Scientist: The target is profilin, with this sequence: MNPLPKLLEDCLISTKHVERAAVFVAKTCDITAASNFTVCLEEIQIFLDAFKHLNETMKKGLIFRDKPYTCVRADKHSIYAKNEGRGLILVRTALYVIVATYSQTMHPSICVEAVEKLGDYLREKGK

The starting minibinder is: SRSKFEQVLIGLAFPDDPNKTPSFEEVEAEAKKILGKDLTPEEREALEAAYKRFLKVRKKEQAQ

Backbone model:
Amino acid sequence: MNPLPKLLEDCLISTKHVERAAVFVAKTCDITAASNFTVCLEEIQIFLDAFKHLNETMKKGLIFRDKPYTCVRADKHSIYAKNEGRGLILVRTALYVIVATYSQTMHPSICVEAVEKLGDYLREKGK
Amino acid sequence: SRSKFEQVLIGLAFPDDPNKTPSFEEVEAEAKKILGKDLTPEEREALEAAYKRFLKVRKKEQAQ
């Protein structure tokens, strides 16, 4: 049984401050869970490349769904980017990347805290 | 602990008041208050990096 789909719903979507969420395996790019989020392979590779080039990510931000997102944090575990009240949050664990968005009606800090908490939970489980 | 320090970093990444630019000393003082302790060298280094990013983003937003 894969627990990640239920974790996305219970820990992220249920907050009402996470619009879309997915989890993919960093090494294989396999999507292992998603809620309200269809993520293609090209997007997954862009997210992985963002973690590989942290200085560039911080300086240039990310293009996501044809919109420029300004990076407000980029380190080996976390990338936060925003554009006009919308946000893109990436959290990396040993095995996974959690990707999530928030919309203009959502509180960014609540979204980010929920995603980071799920990332911490996975790390505590050795994942 | 780590959870509370992460909340401090998140608050700096997503500030509530677009017209307020606190000094690093003010940010550090607030962090110590939230944590209930002095910062470790590692925590101070991370906070300083986050503060430098906050200033760059603030400057970019004001240039628009």

Colleague: Every structure and effect on binding here is a computed estimate, presumably reasonable but not measured.

Scientist: What does R2Q+K60R do to the binder?

Colleague: Predicted affinity falls sharply. Binder Arg2 starts out salt-bridged to target Asp120, though near Arg123, while binder Lys60 grazes target Thr70. The variant has no reliable placement. Losing the bridge may matter, but the substitutions can't be judged separately.

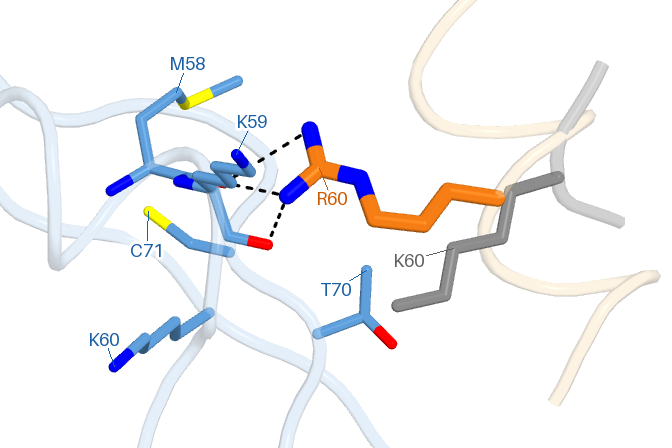
K60R is shown with the old side chain gray, the new one orange, and target residues including Met58, Lys59 and Thr70 blue. Dashes in these pictures mark polar contacts in a single prediction; some don't hold up in repeat predictions, and the text doesn't count them.

Scientist: How about K56E?

Colleague: It is expected to help, and becomes the running best. Neither lysine nor glutamate at this helix 3 position keeps in touch with profilin, so contacts don't explain the gain.

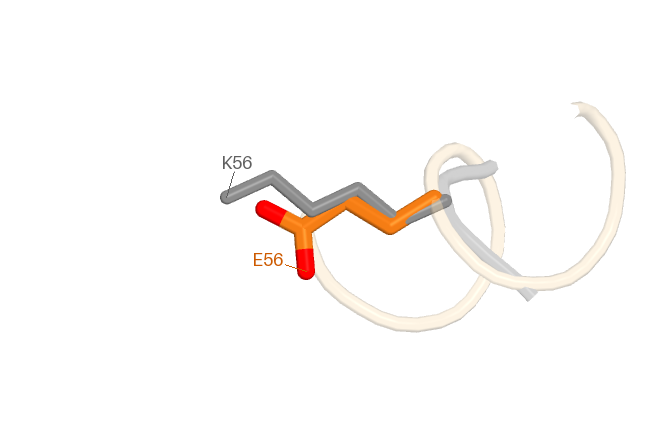
K56E is shown with no target residue near enough to draw.

Scientist: And F14M on top of that?

Colleague: That is a far poorer predicted binder. Its loop residue Phe14 normally nestles against target Val72, Tyr80, Tyr102, Pro108 and Val112, and with methionine no convincing complex emerges. A flexible chain probably fills this hydrophobic patch less well than a flat ring.

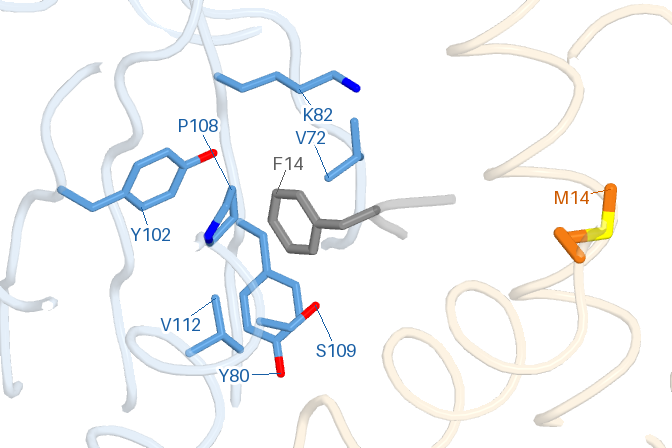
F14M is laid onto the earlier pose beside target Val72, Tyr80, Tyr102, Pro108 and Val112.

Scientist: What about F14H+K60L?

Colleague: The modelled interface deteriorates. The binder sits differently, with His14 making no lasting contact. Its position 60, which only brushed target Lys59, now puts leucine against target Val72, Tyr80, Lys82 and Pro108. Leucine seems to occupy part of the patch that the more polar histidine leaves.

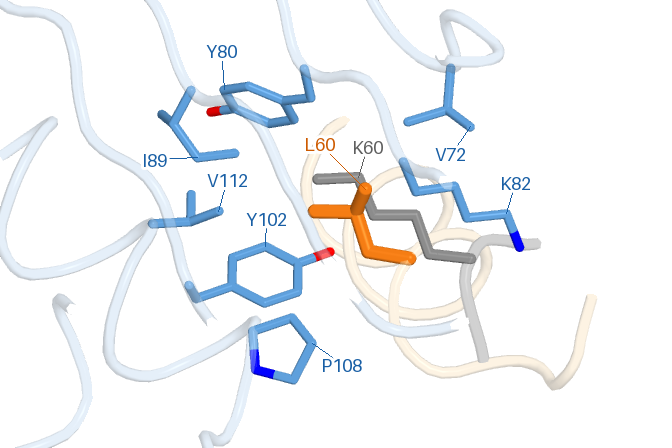
K60L is shown with the old binder laid onto the new pose, near target Val72, Tyr80, Lys82 and Pro108.

Scientist: What happens with E6R?

Colleague: Predicted affinity rises greatly, making this the running best. In binder helix 1, Glu6 pairs with target Arg73 but lies near the similarly charged Glu116. Arginine instead rests against target Glu116 and forms salt bridges with it and Asp120, probably turning repulsion into attraction. Binder Lys60 also gains a hydrogen bond to target Thr70.

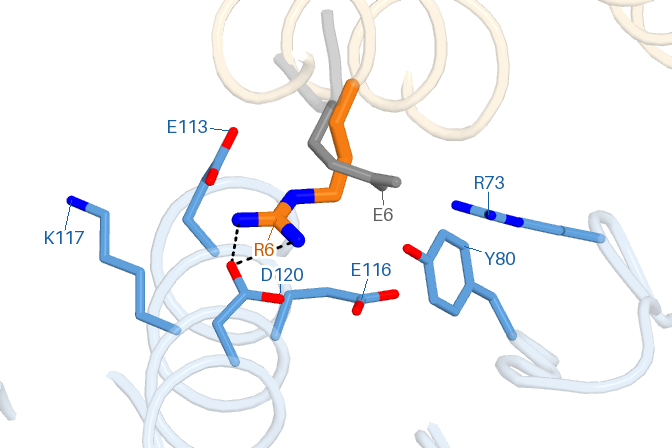
E6R is shown with target Arg73, Glu116 and Asp120.

Scientist: How does A13I+K37R fare?

Colleague: It is computed to be favorable, and both substitutions carry forward. Binder Ala13 touches target Val72 and makes a backbone hydrogen bond to Lys82. Isoleucine loses that bond but spreads across target Val72, Arg73 and Tyr80. Binder Phe14 trades target Lys82 and Tyr102 for Ser109, and binder Val57 picks up target Thr70. The binder's loop position 37 has no stable contact either way, so broader packing is the likelier cause, though it isn't isolated.

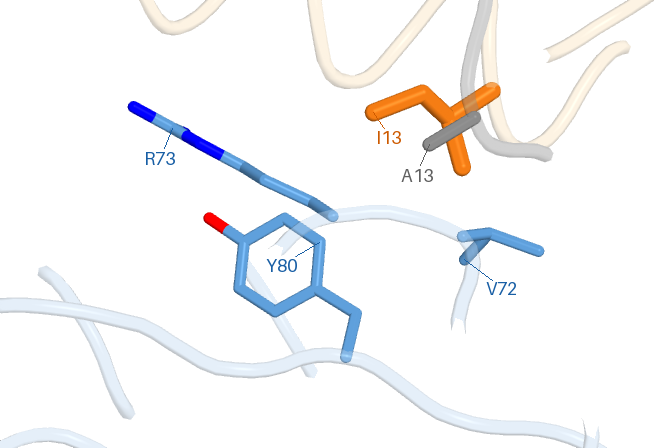
A13I is shown with target Val72, Arg73 and Tyr80.

Scientist: And R6K+I10R?

Colleague: The pair is expected to hurt badly. In the running best, binder Arg6 bridges to target Glu116 and Asp120, and binder Ile10 lies against target Ser109, Val112 and Glu113. The variant can't be placed with confidence, and either substitution could be responsible.

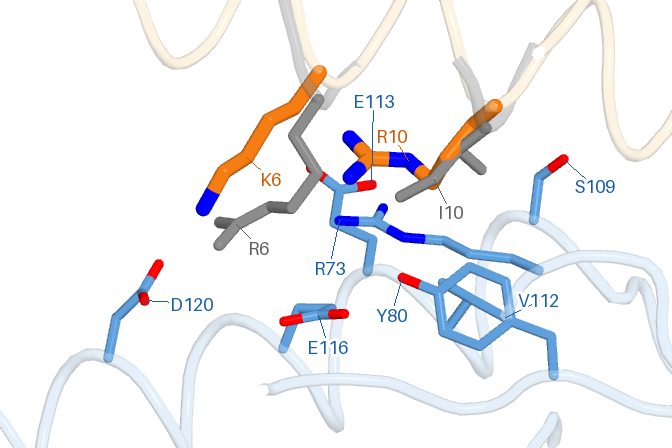
R6K+I10R is shown with target Ser109, Val112, Glu113, Glu116 and Asp120.

Scientist: What comes of Q7K+R53E?

Colleague: The modelled interface deteriorates severely. Binder Arg53, in helix 3, leans on target Met58 and hydrogen-bonds to the backbone of Met58 and Cys71. Glutamate cannot donate such bonds and loses contact. The binder shifts, and its position 7 goes from skimming target Glu113 to contacting Glu116 and bridging to Asp120, while binder Arg6 loses its Glu116 bridge. The new attraction apparently doesn't compensate.

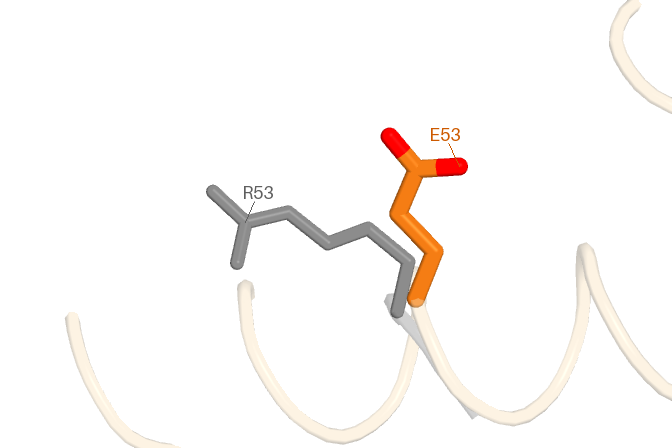
R53E is shown with the old binder laid onto the new pose and no target residue near enough to draw.

Scientist: What about A49K+R53Q?

Colleague: This design is a poorer predicted binder. Its Gln53 still touches target Met58, but swaps arginine's backbone bonds for one to target Ala74. Binder Lys49 just reaches target Ala74 and Asp75, which alanine did not. Binder Arg6 switches its bridge from target Glu116 to Glu113, and binder Lys60 bonds to the backbone of target Met58 and Lys59. Losing Arg53 may be the cost, but much changes together.

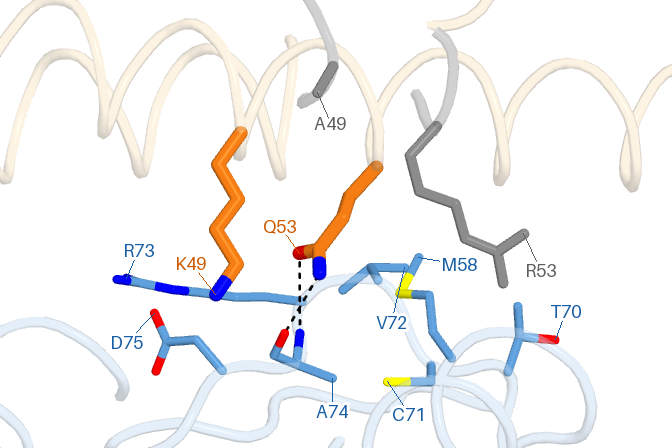
A49K+R53Q is shown with target Met58, Cys71, Ala74 and Asp75.

Scientist: And S1Q+V57E?

Colleague: It is computed to be strongly unfavorable. Binder position 1 has no persistent contact before or after. Binder Val57 sits on target Thr70 and Val72, whereas glutamate merely grazes Lys82, and binder Glu61 loses its salt bridge to that lysine. A charge probably suits this packing site poorly.

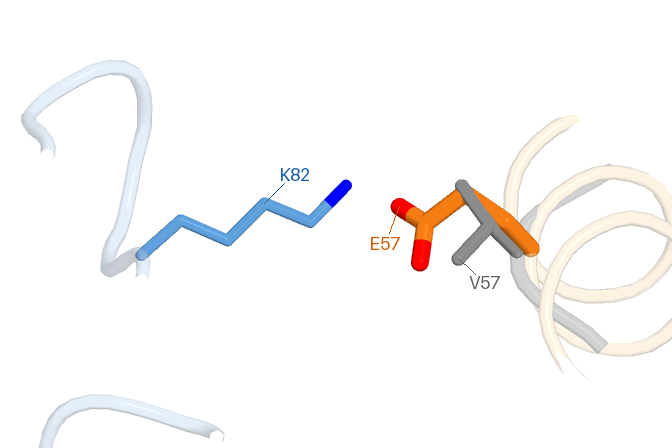
V57E is shown near target Lys82, with the old binder laid onto the new pose.

Scientist: What does F14K do?

Colleague: Predicted affinity falls steeply. Binder Phe14 now lies against target Tyr80, Pro108, Ser109 and Val112, and lysine leaves no dependable binding arrangement. Burying a charge is presumably costly, and the methionine result suggests that the ring's shape matters too.

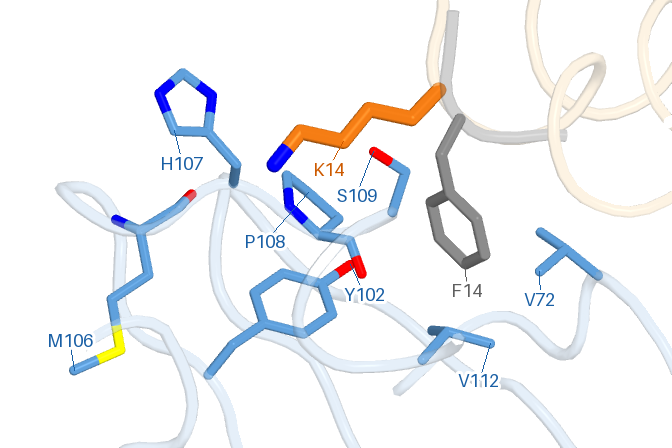
F14K is laid onto the earlier pose beside target Pro108, Ser109 and Val112.

Scientist: How about E61Q?

Colleague: That is expected to hurt. Binder Glu61 forms a salt bridge from helix 3 to target Lys82, which glutamine hardly touches, and binder Val57 also loses target Thr70. The side chains are similar in size, which points to the missing charge.

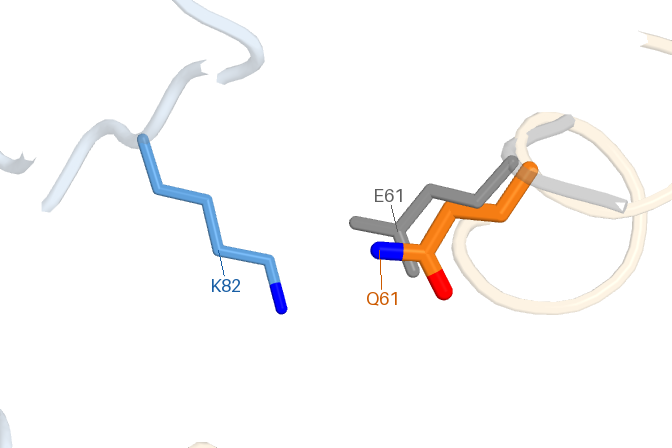
E61Q is shown with target Lys82.

Scientist: What happens with I13Y+R53W?

Colleague: The modelled interface deteriorates. Binder Tyr13 keeps isoleucine's contacts with target Val72 and Arg73 but drops Tyr80. Binder Trp53 covers target Met58 and Val72, bonding to the backbone of Cys71 and Val72 where arginine bonded to Met58 and Cys71. Those contacts look reasonable and don't clearly explain the decline.

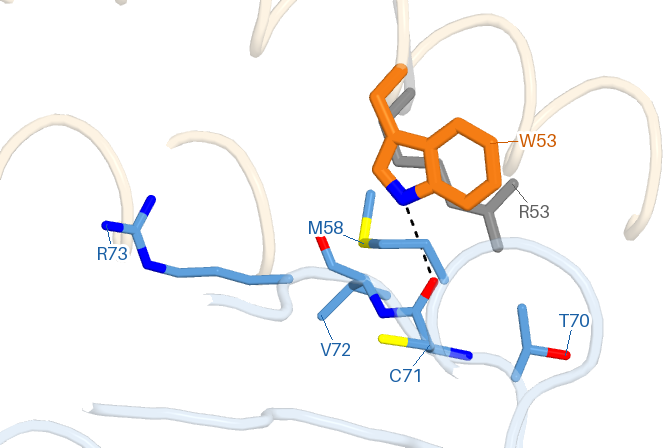
R53W is shown with target Met58, Cys71 and Val72.

Scientist: And I10R alone?

Colleague: It gives a much poorer predicted binder. Isoleucine's fit against target Ser109, Val112 and Glu113 gives way to an uncertain placement. Despite the acidic residues nearby, this spot seems to need compact nonpolar packing. This substitution could account for the R6K+I10R result, leaving the effect of R6K unknown.

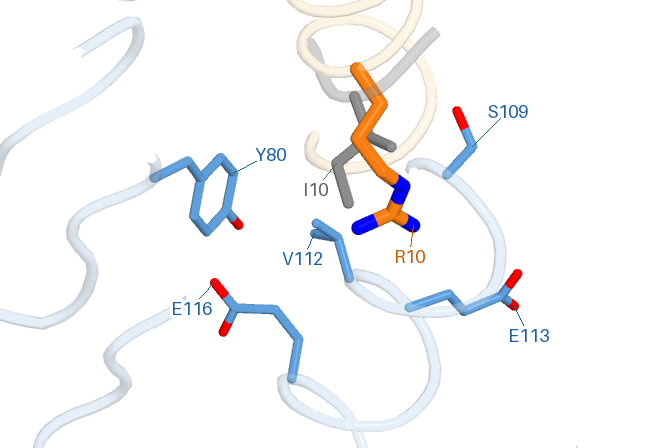
I10R is shown with target Ser109, Val112, Glu113 and Glu116.

Scientist: How does I13Q+E61R fare?

Colleague: The computed effect is very unfavorable, and no trustworthy pose appears. A polar group replaces binder Ile13 against target Val72, Arg73 and Tyr80, and a positive charge replaces binder Glu61 opposite target Lys82. Either could plausibly do the damage.

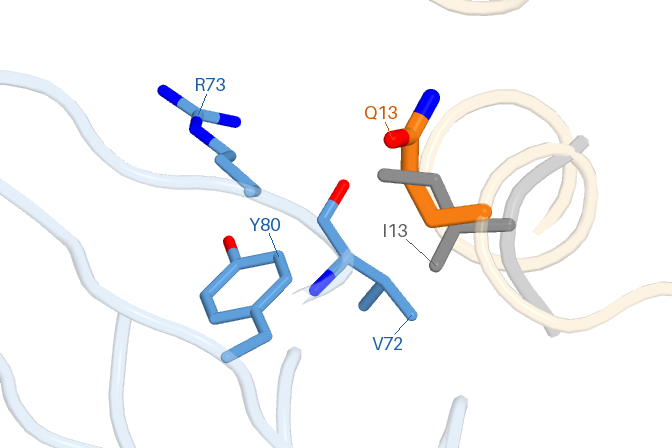
I13Q is shown with target Val72, Arg73 and Tyr80.

Scientist: What about I10L?

Colleague: Predicted affinity falls a long way. Leucine retains target Ser109 and Val112 but loses Glu113. Binder Arg6 moves its bridge from target Glu116 to Glu113, and binder Phe14 loses target Ser109. These are modest changes for so large an effect, but they suggest that isoleucine's branching matters as well as its hydrophobicity.

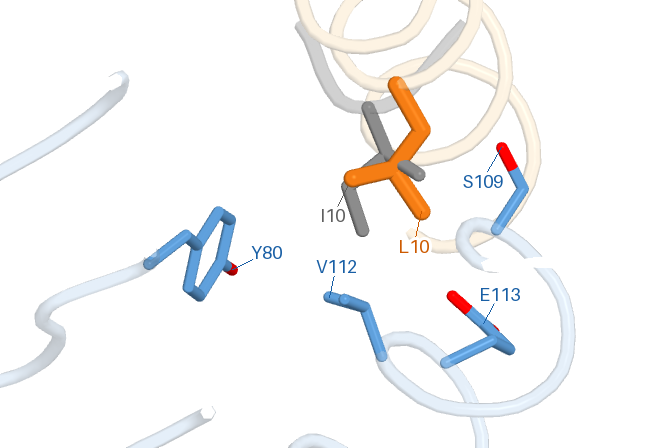
I10L is shown with target Ser109, Val112 and Glu113.

Scientist: And E61W?

Colleague: It is expected to hurt greatly. Tryptophan gives up the bridge to target Lys82 for a glancing contact with Glu84, and binder Val57 comes off target Thr70. Glutamine suffers the same losses at less cost, so bulk may add a penalty.

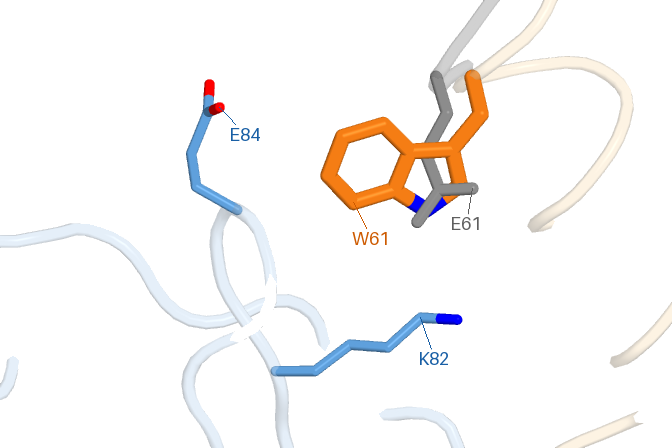
E61W is shown with target Lys82 and Glu84.

Scientist: What does I13Y do by itself?

Colleague: Predicted affinity is about unchanged, so the running best keeps Ile13. Tyrosine covers the same target Val72, Arg73 and Tyr80 and adds a backbone hydrogen bond to Lys82. Target Glu113 gains bonds to binder Ser3 and Arg6 but loses binder Ile10, so gains and losses may cancel. This points to R53W as the liability in I13Y+R53W, at least in that pairing.

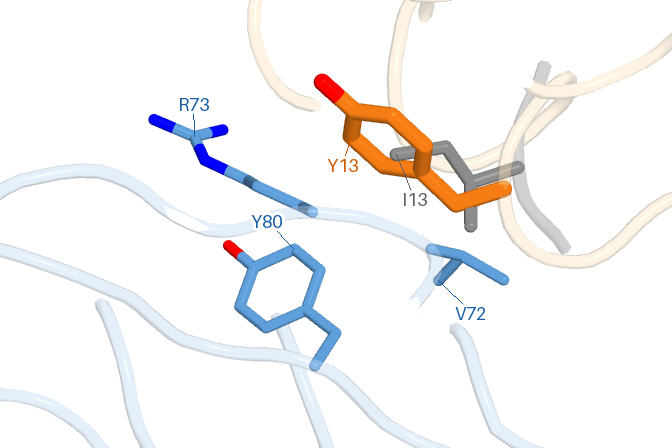
I13Y is shown with target Val72, Arg73 and Tyr80.

Scientist: Which design is best overall?

Colleague: The one carrying E6R+A13I+K37R+K56E, a far better predicted binder than the start: SRSKFRQVLIGLIFPDDPNKTPSFEEVEAEAKKILGRDLTPEEREALEAAYKRFLEVRKKEQAQ

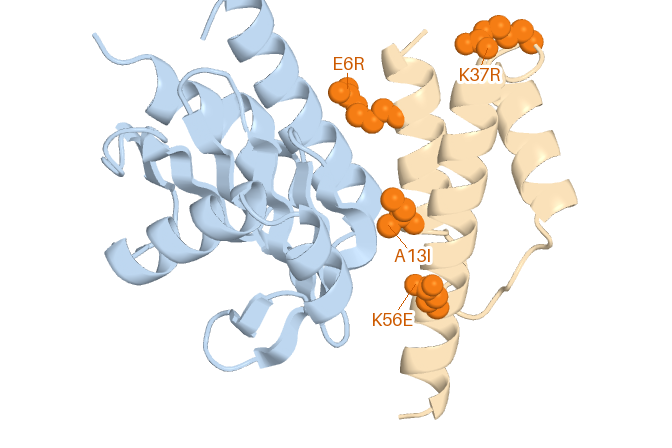
The whole final complex shows profilin in pale blue and the binder in pale orange, with the E6R+A13I+K37R+K56E side chains as orange spheres.

Scientist: So what does profilin want from a binder?

Colleague: The predictions favor a closely fitted hydrophobic center, with binder Ile10 against target Ser109, Val112 and Glu113, and binder Phe14 against target Tyr80, Pro108 and Val112. Binder position 13 accepts isoleucine or tyrosine over target Val72, Arg73 and Tyr80, and binder Val57 suits target Thr70 and Val72.

Around that center, they favor binder Arg6 facing target Glu116 and Asp120, binder Glu61 facing target Lys82, and binder Arg53 bonding to the backbone of target Met58 and Cys71. Binder Glu56 is also favored, without an evident contact.

They argue against replacing the binder's Ile10 or Phe14, even with leucine or methionine respectively, and against an acid at position 6 or losing the acid at 61. Replacing Arg53, or placing glutamine at 13 or glutamate at 57, also looks unfavorable, though that evidence comes from paired substitutions.